Student: How does this minibinder sit on its target, a Streptomyces RapZ C-terminal domain-containing protein?

Target: MTTIRVLSFAYGRAPAPTADLTIDLRALLRNPAADPELRQLTGLDQPVYDHVMNTPGAEWLAVHAVATARGLARETGADVTIAWGCTSGQHRSVSLARASYDLLHAADDRATITHLDVHEPPAPRTDPSPEDGGDLLLVDLDGGRGGPLPDNPR

Starting binder: KMSKEELLRRLRRLKARAYDQFTAYSNAWLKELKEAGASPEEYEERRALYAKAQAAFQQMWDNIIEKVKREYN

Co-folded model of the target and the binder:
């Protein structure tokens, strides 16, 4: 029985994890940290989670990534890693990882979730520039291994 | 062990199904956006986002298929 691993991470804090599906949310979804009330929270907190998941496209990305990972795992017989990345690794990526994990759990798939950077101190914020919005999806299927660790709080 | 040809056929079918499902989702959401009174600019921005996302996921499937063609024994 294959396992689907779901990771969240920050670009620029540590090397990006190895994954089969890497989704760069910096260009796809608005940064919730622009709201002062949300900046001090993370995607583990309901206000951030709701804000991110109500953003146009967020649920859609989660559904599509999960369906792709499930299909890939079924057809190859190998474990699949989904990695969600954003600037701080604390808002968008954590929220999308939680949504992905919930979809997998509801489908009775074997899944794990790890938030690599959710508890790190705040990093200096850099808003995406118009030039940074060009790349939507980075795919790396070599190895198929991430940096998986124990489950974090959901 | 599944043959390379059979695996590729299944992956191409998954790619096609993913394309159809993604298209159906995006069309439904664009319809809801228009019905909610979105400006033409907001509609086009959302449509372009979905098109870019769809292209990226299709490229991911192509990369998967190419890797299998090169490396599956």
């Amino acid at each position: 029985m294959t396992t689907i691993r779901v990771l969240s991470f920050a670009y620029g804090r540590a090397p990006a994890p190895t994954a089969d599906l890497t989704i760069d949310l910096r260009a796809l979804l608005r940064n919730p940290a622009a709201d002062p009330e949300l900046r001090q929270l993370t995607g583990l907190d309901q206000p951030v989670y709701d804000h991110v998941m109500n953003t146009p496209g967020a649920e859609w990305l989660a559904v599509h990534a999960v369906a792709t990972a499930r299909g890939l795992a079924r057809e190859t017989g190998a474990d699949v890693t989904i990695a969600w990345g954003c600037t701080s690794g604390q808002h968008r990526s954590v929220s999308l990882a939680r949504a992905s994990y919930d979809l997998l759990h509801a489908a009775d798939d074997r899944a794990t979730i790890t938030h690599l950077d959710v508890h790190e101190p705040p990093a200096p914020r850099t808003d995406p520039s118009p030039e940074d919005g060009g790349d939507l999806l980075l795919v790396d299927l070599d190895g198929g291994r991430g940096g998986p660790l124990p489950d974090n709080p959901r | 062990k599944m043959s390379k040809e059979e695996l590729l056929r299944r992956l191409r079918r998954l790619k096609a199904r993913a394309y159809d499902q993604f298209t159906a989702y995006s069309n439904a959401w664009l319809k809801e956006l228009k019905e909610a009174g979105a400006s033409p600019e907001e509609y086009e921005e959302r449509r372009a986002l979905y098109a870019k996302a769809q292209a990226a996921f299709q490229q991911m499937w192509d990369n998967i298929i190419e890797k299998v063609k090169r490396e599956y024994n």

Tutor: The structures and binding outcomes here are all computed, with no measured affinities behind them. In the binder's first helix, F22, Y25 and W29 gather around target W60, while R10 forms a salt bridge with target E75. In its second, F57, M60, W61 and I64 meet target H64, L21, T68 and L72, respectively. Each variant is compared with the parent sequence, the best binder so far.

Student: What does M60→R + I64→Y do to a binder resting on target L21 and L72?

Tutor: It gives a predicted loss, with no reliable placement. Charge and extra bulk may suit those leucines poorly.

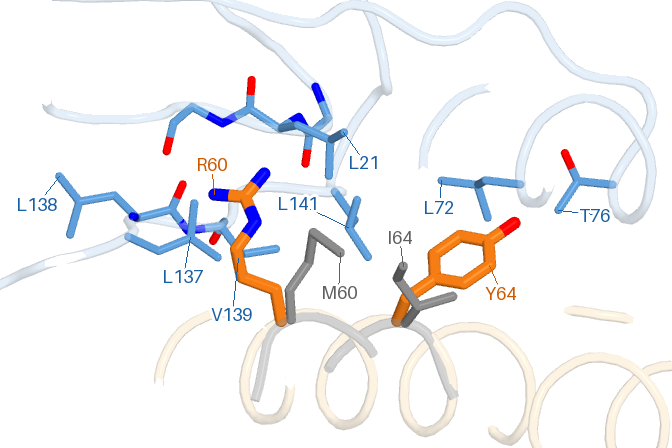
M60→R + I64→Y overlaid on the parent pose near target L21 and L72, with old side chains gray, new ones orange and target residues blue. Here and below, any dashes link polar atoms that lie close in one sampled model; a bond that most other predictions lack is treated as absent in the text.

Student: And F22→V + R46→P + K67→I?

Tutor: F22 lies against target W60 and H64, R46 meets target P56, and K67 grazes target D142. The calculation disfavors this variant and leaves its pose uncertain. Valine offers less surface, and proline may disrupt the second helix.

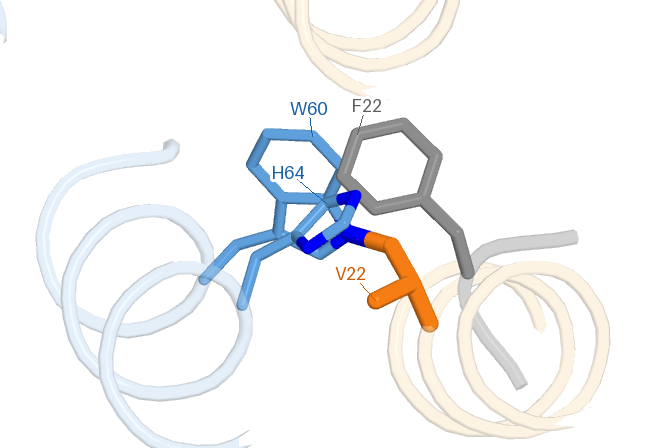
F22→V beside target W60 and H64.

Student: W29→K + A53→L changes residues touching target W60 and L136, respectively. What follows?

Tutor: The modelled interface improves greatly, and this becomes the parent sequence. The binder shifts, L53 nestles against target L28, W60 and L61, and K29 just reaches target E59. Binder Y25 and S26 gain hydrogen bonds to target E59 and W60. Leucine plausibly fills a hydrophobic hollow, though neither replacement is tested alone.

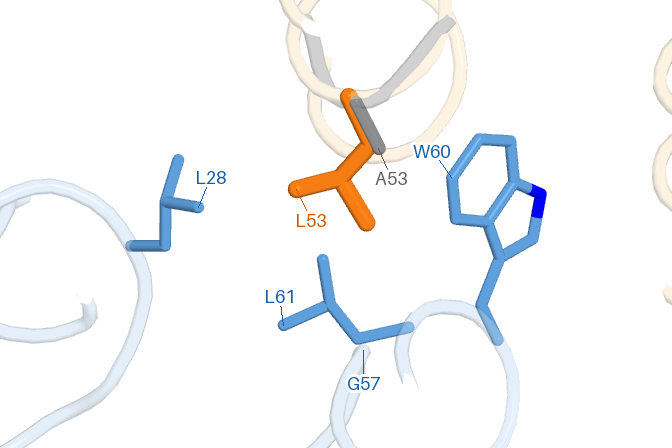
A53→L near target L28, W60 and L61, with the old binder overlaid on the new pose.

Student: What about R10→Q + E44→R + L49→M?

Tutor: R10 pairs with target E75, E44 skims target R145 and G146, and L49 rests on target P56. The predicted loss is large, and no dependable pose emerges. Removing a salt bridge while putting positive charge near target R145 may contribute.

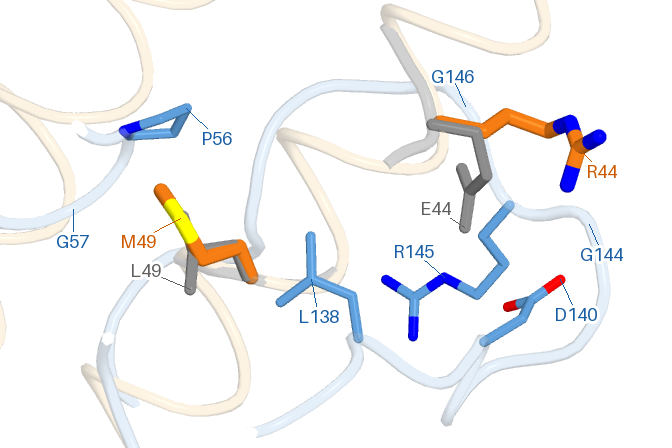
L49→M + E44→R overlaid on the parent pose near target P56 and R145.

Student: A16's backbone hydrogen-bonds to target N152, and L53 sits among target L28, W60 and L61. How does A16→L + L53→Q fare?

Tutor: The modelled interaction gets much weaker. In a shifted pose, L16 has no lasting partner. Q53 touches target L28 and L61 and hydrogen-bonds to the former's backbone, but leaves target W60. An amide probably suits this greasy site poorly.

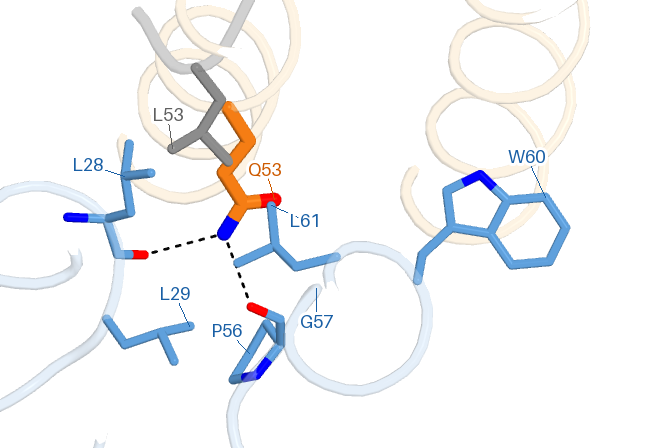
L53→Q among target L28, W60 and L61.

Student: S26→Q + L53→S changes that site too, along with the serine bonded to target W60. What happens?

Tutor: It is strongly disfavored by the calculation. The binder moves, and both new residues touch target W60, but that hydrogen bond and position 53's contacts with the target leucines disappear. Serine seems too small and polar to substitute.

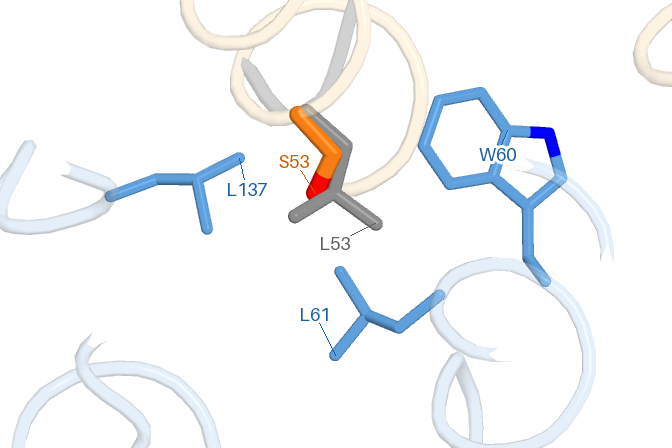
L53→S near target W60 and L61, with the old binder overlaid on the new pose.

Student: And Y25→V + R47→Y?

Tutor: Y25 hydrogen-bonds to target E59 and covers target W60, V63 and H64; R47 bonds to the backbone of target R145 despite their like charges. The modelled interface deteriorates sharply. V25 retains only target H64. Y47 finds target G143, G144, P148 and L149, apparently too little compensation for the lost ring and hydroxyl at 25.

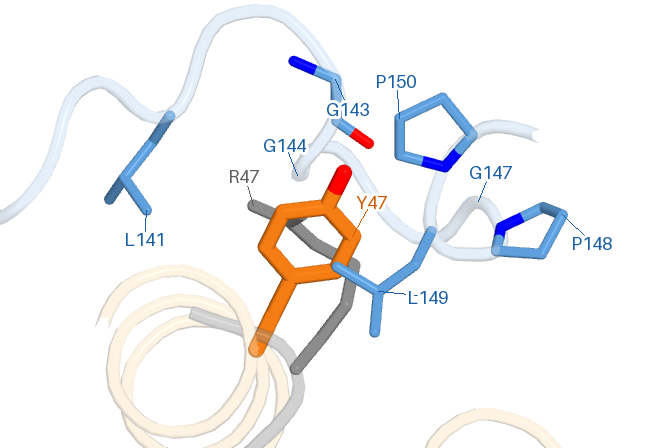
R47→Y beside target G143, G144, P148 and L149.

Student: What comes of L11→V + F22→L + W61→V?

Tutor: L11 brushes target L72, F22 meets target W60 and H64, and W61 covers target T68 and L72. These replacements are predicted to destabilize the complex considerably. The pose changes: L22 keeps both partners, but V11 loses steady contact and V61 hardly reaches target T68. The valines may be too short.

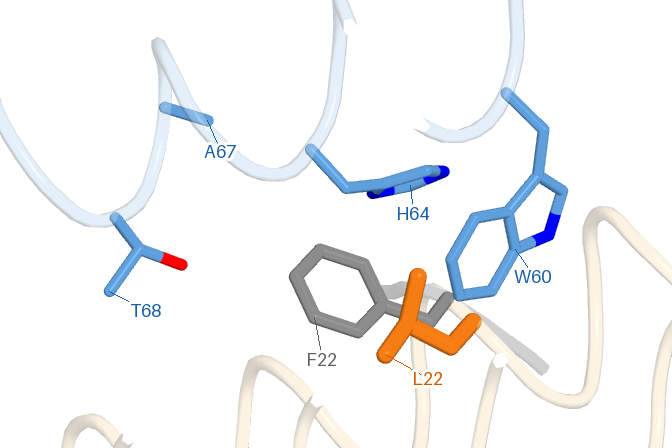
F22→L next to target W60 and H64.

Student: How about R10→N + Y19→H + R47→L?

Tutor: R10 pairs with target E75, Y19 lies along target D151, N152 and P153, and R47 engages target R145. A large predicted loss follows. The binder repositions, with N10 hydrogen-bonding to target E75 and neither H19 nor L47 holding a contact. Losing the salt bridge and both loop contacts could explain it.

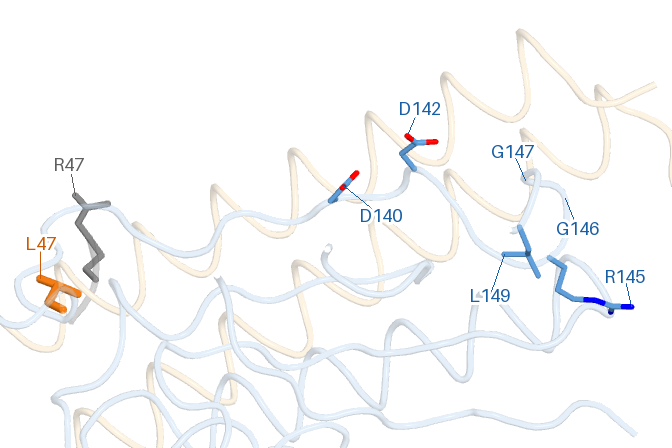
R47→L near target R145 and G146.

Student: R46 touches target P56, and K52 hydrogen-bonds to the backbone of target A27. What does R46→K + K52→E do?

Tutor: The modelled interaction gets far weaker, with no trustworthy pose. Glutamate cannot donate lysine's hydrogen bond, which is one possible cause.

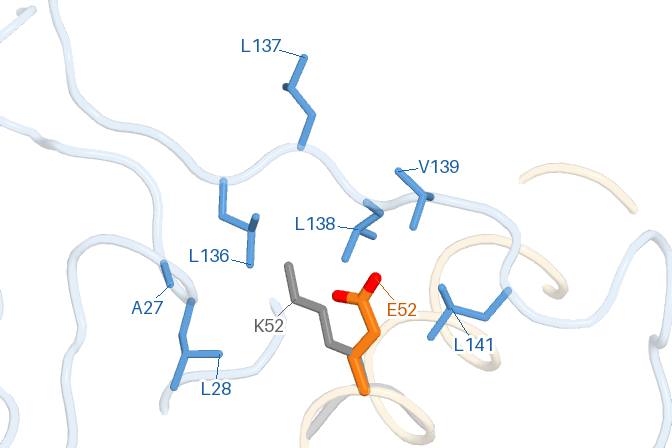
K52→E overlaid on the parent pose near target A27 and L28.

Student: And Y43→N + A48→Q + L53→T?

Tutor: Y43 bonds to the backbone of target G146, A48 has no regular partner, and L53 contacts target L28, W60 and L61. The calculation heavily disfavors the combination and cannot place it reliably. This fits a need for leucine's hydrophobic bulk at 53, without isolating it.

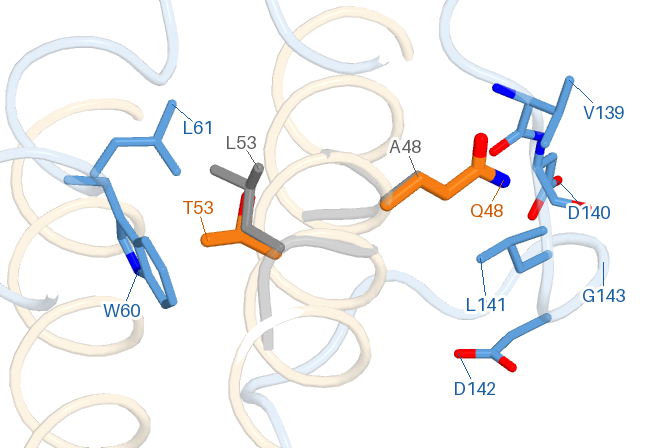
L53→T + A48→Q overlaid on the parent pose near target W60, L61 and L141.

Student: Q54 grazes target W60, and I64 rests on target L72. What of Q54→L + I64→H?

Tutor: The modelled interface deteriorates markedly. After a shift, L54 still only grazes target W60, while H64 leaves target L72 and skims target L136. Histidine is probably a poorer hydrophobic partner.

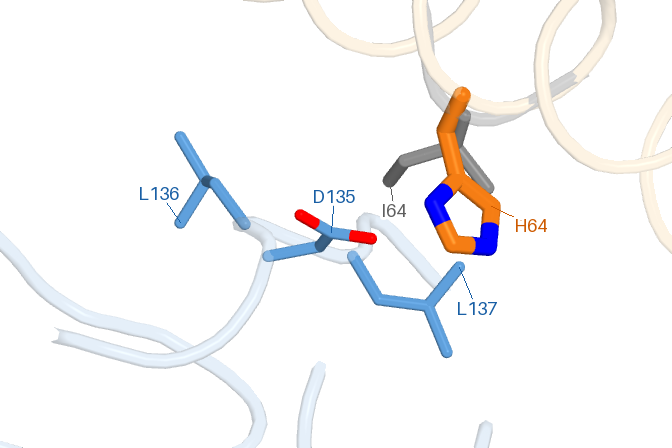
I64→H near target L136, with the old binder overlaid on the new pose.

Student: How does E45→V + L49→N + M60→S compare?

Tutor: E45 has no stable contact, whereas L49 and M60 meet target P56 and L21. The predicted loss is large and the pose unresolved. Making two hydrophobic contact residues polar is a likely cost.

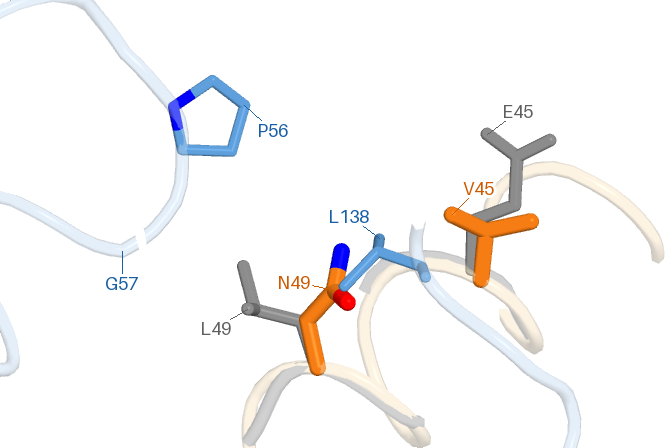
L49→N + E45→V overlaid on the parent pose near target P56 and G57.

Student: A18 lacks a steady partner, and W61 covers target T68 and L72. What happens with A18→L + W61→M?

Tutor: The pair is predicted to stabilize the complex substantially and joins the parent sequence. The binder resettles, with L18 against target A67 and T68 and M61 against target L72, although Y25 loses its hydrogen bond to target E59. Leucine may fill unused space while flexible methionine accommodates it, but their contributions cannot be separated.

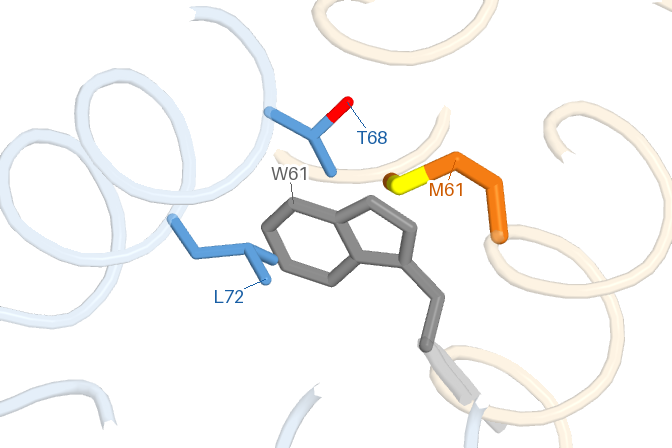
W61→M beside target T68 and L72.

Student: And L14→P + Q54→V?

Tutor: L14 now contacts target G71, L72 and E75, and Q54 leans on target W60. The modelled interaction gets much weaker. In the altered pose, V54 retains target W60, but P14 keeps only target E75. Proline probably distorts the first helix as well as reducing packing.

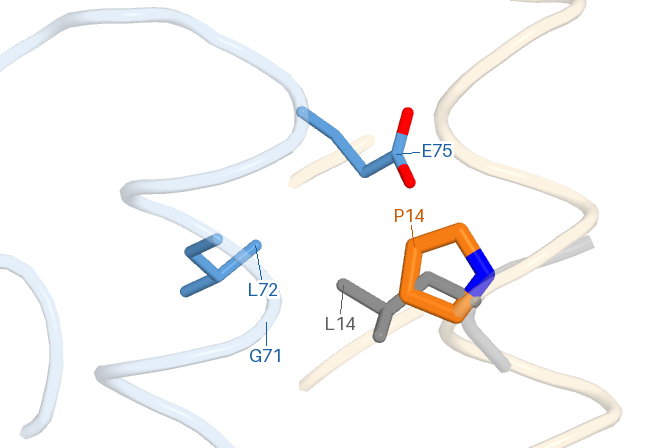
L14→P near target G71, L72 and E75.

Student: M2 brushes target E75, and R10 lies against it. What does M2→Y + R10→Y give?

Tutor: A predicted loss, although Y25 regains its bond to target E59. Y2 skims target E75 and N152, and Y10 still touches target E75. That acidic residue may prefer a positive neighbor.

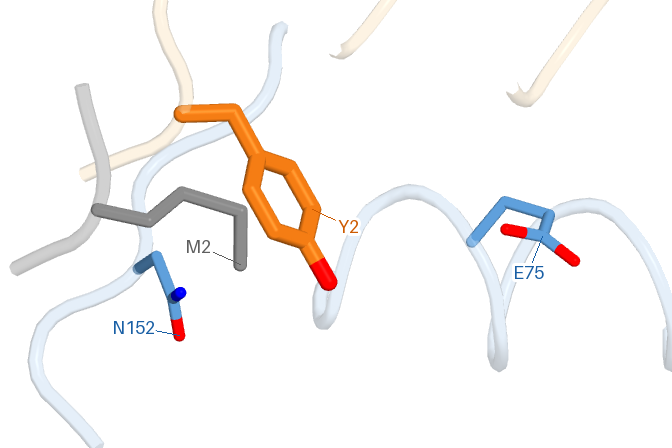
M2→Y near target E75 and N152.

Student: What about Q21→K + F22→E + A56→I?

Tutor: Q21 just reaches target A67, F22 contacts target W60, H64 and A67, and A56 grazes target V139 and L141. This variant is favored by the calculation and becomes the parent sequence. K21 settles against target A67, E22 retains target W60 and H64, and I56 meets target L136 and L137. Binder R10 gains a hydrogen bond to the backbone of target E75, and Y25 one to target E59. Isoleucine's added packing may help; the contacts do not explain whether glutamate does.

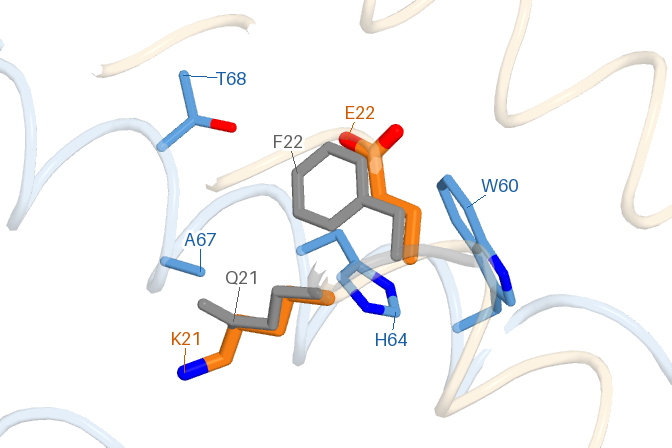
F22→E + Q21→K beside target W60, H64 and A67.

Student: Which design is best overall?

Tutor: The one carrying W29→K + A53→L, A18→L + W61→M and Q21→K + F22→E + A56→I. It shows a large predicted gain over the start, with a confidently modelled interface.

Final binder: KMSKEELLRRLRRLKARLYDKETAYSNAKLKELKEAGASPEEYEERRALYAKLQAIFQQMMDNIIEKVKREYN

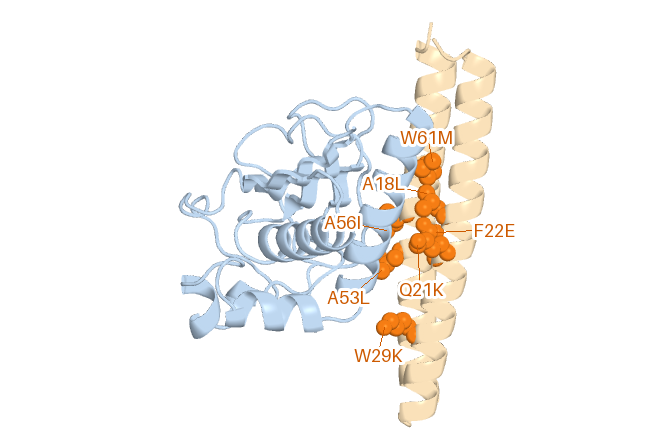
The final complex, with the target pale blue, the binder pale orange and side chains differing from the start as orange spheres.

Student: So what does this target want from a binder?

Tutor: The predictions favor a broad hydrophobic face. Binder L53 fits among target L28, W60 and L61, with L49 and F57 nearby. Binder L14, L18, M61 and I64 cover the target helix from A67 to L72, while binder I56 and M60 reach target L136, L137 and L21. Around that face, they favor tyrosine at 25 for packing and hydrogen bonding, serine at 26 bonding to target W60, and positive charges: K29 by target E59, and R10 and R17 by target E75.

They disfavor variants with polar residues at 49, 53, 60 or 64, short valines at 25 or 61, glutamate at 52, or proline within a helix. Because the replacements come in groups, each single-position preference remains an inference.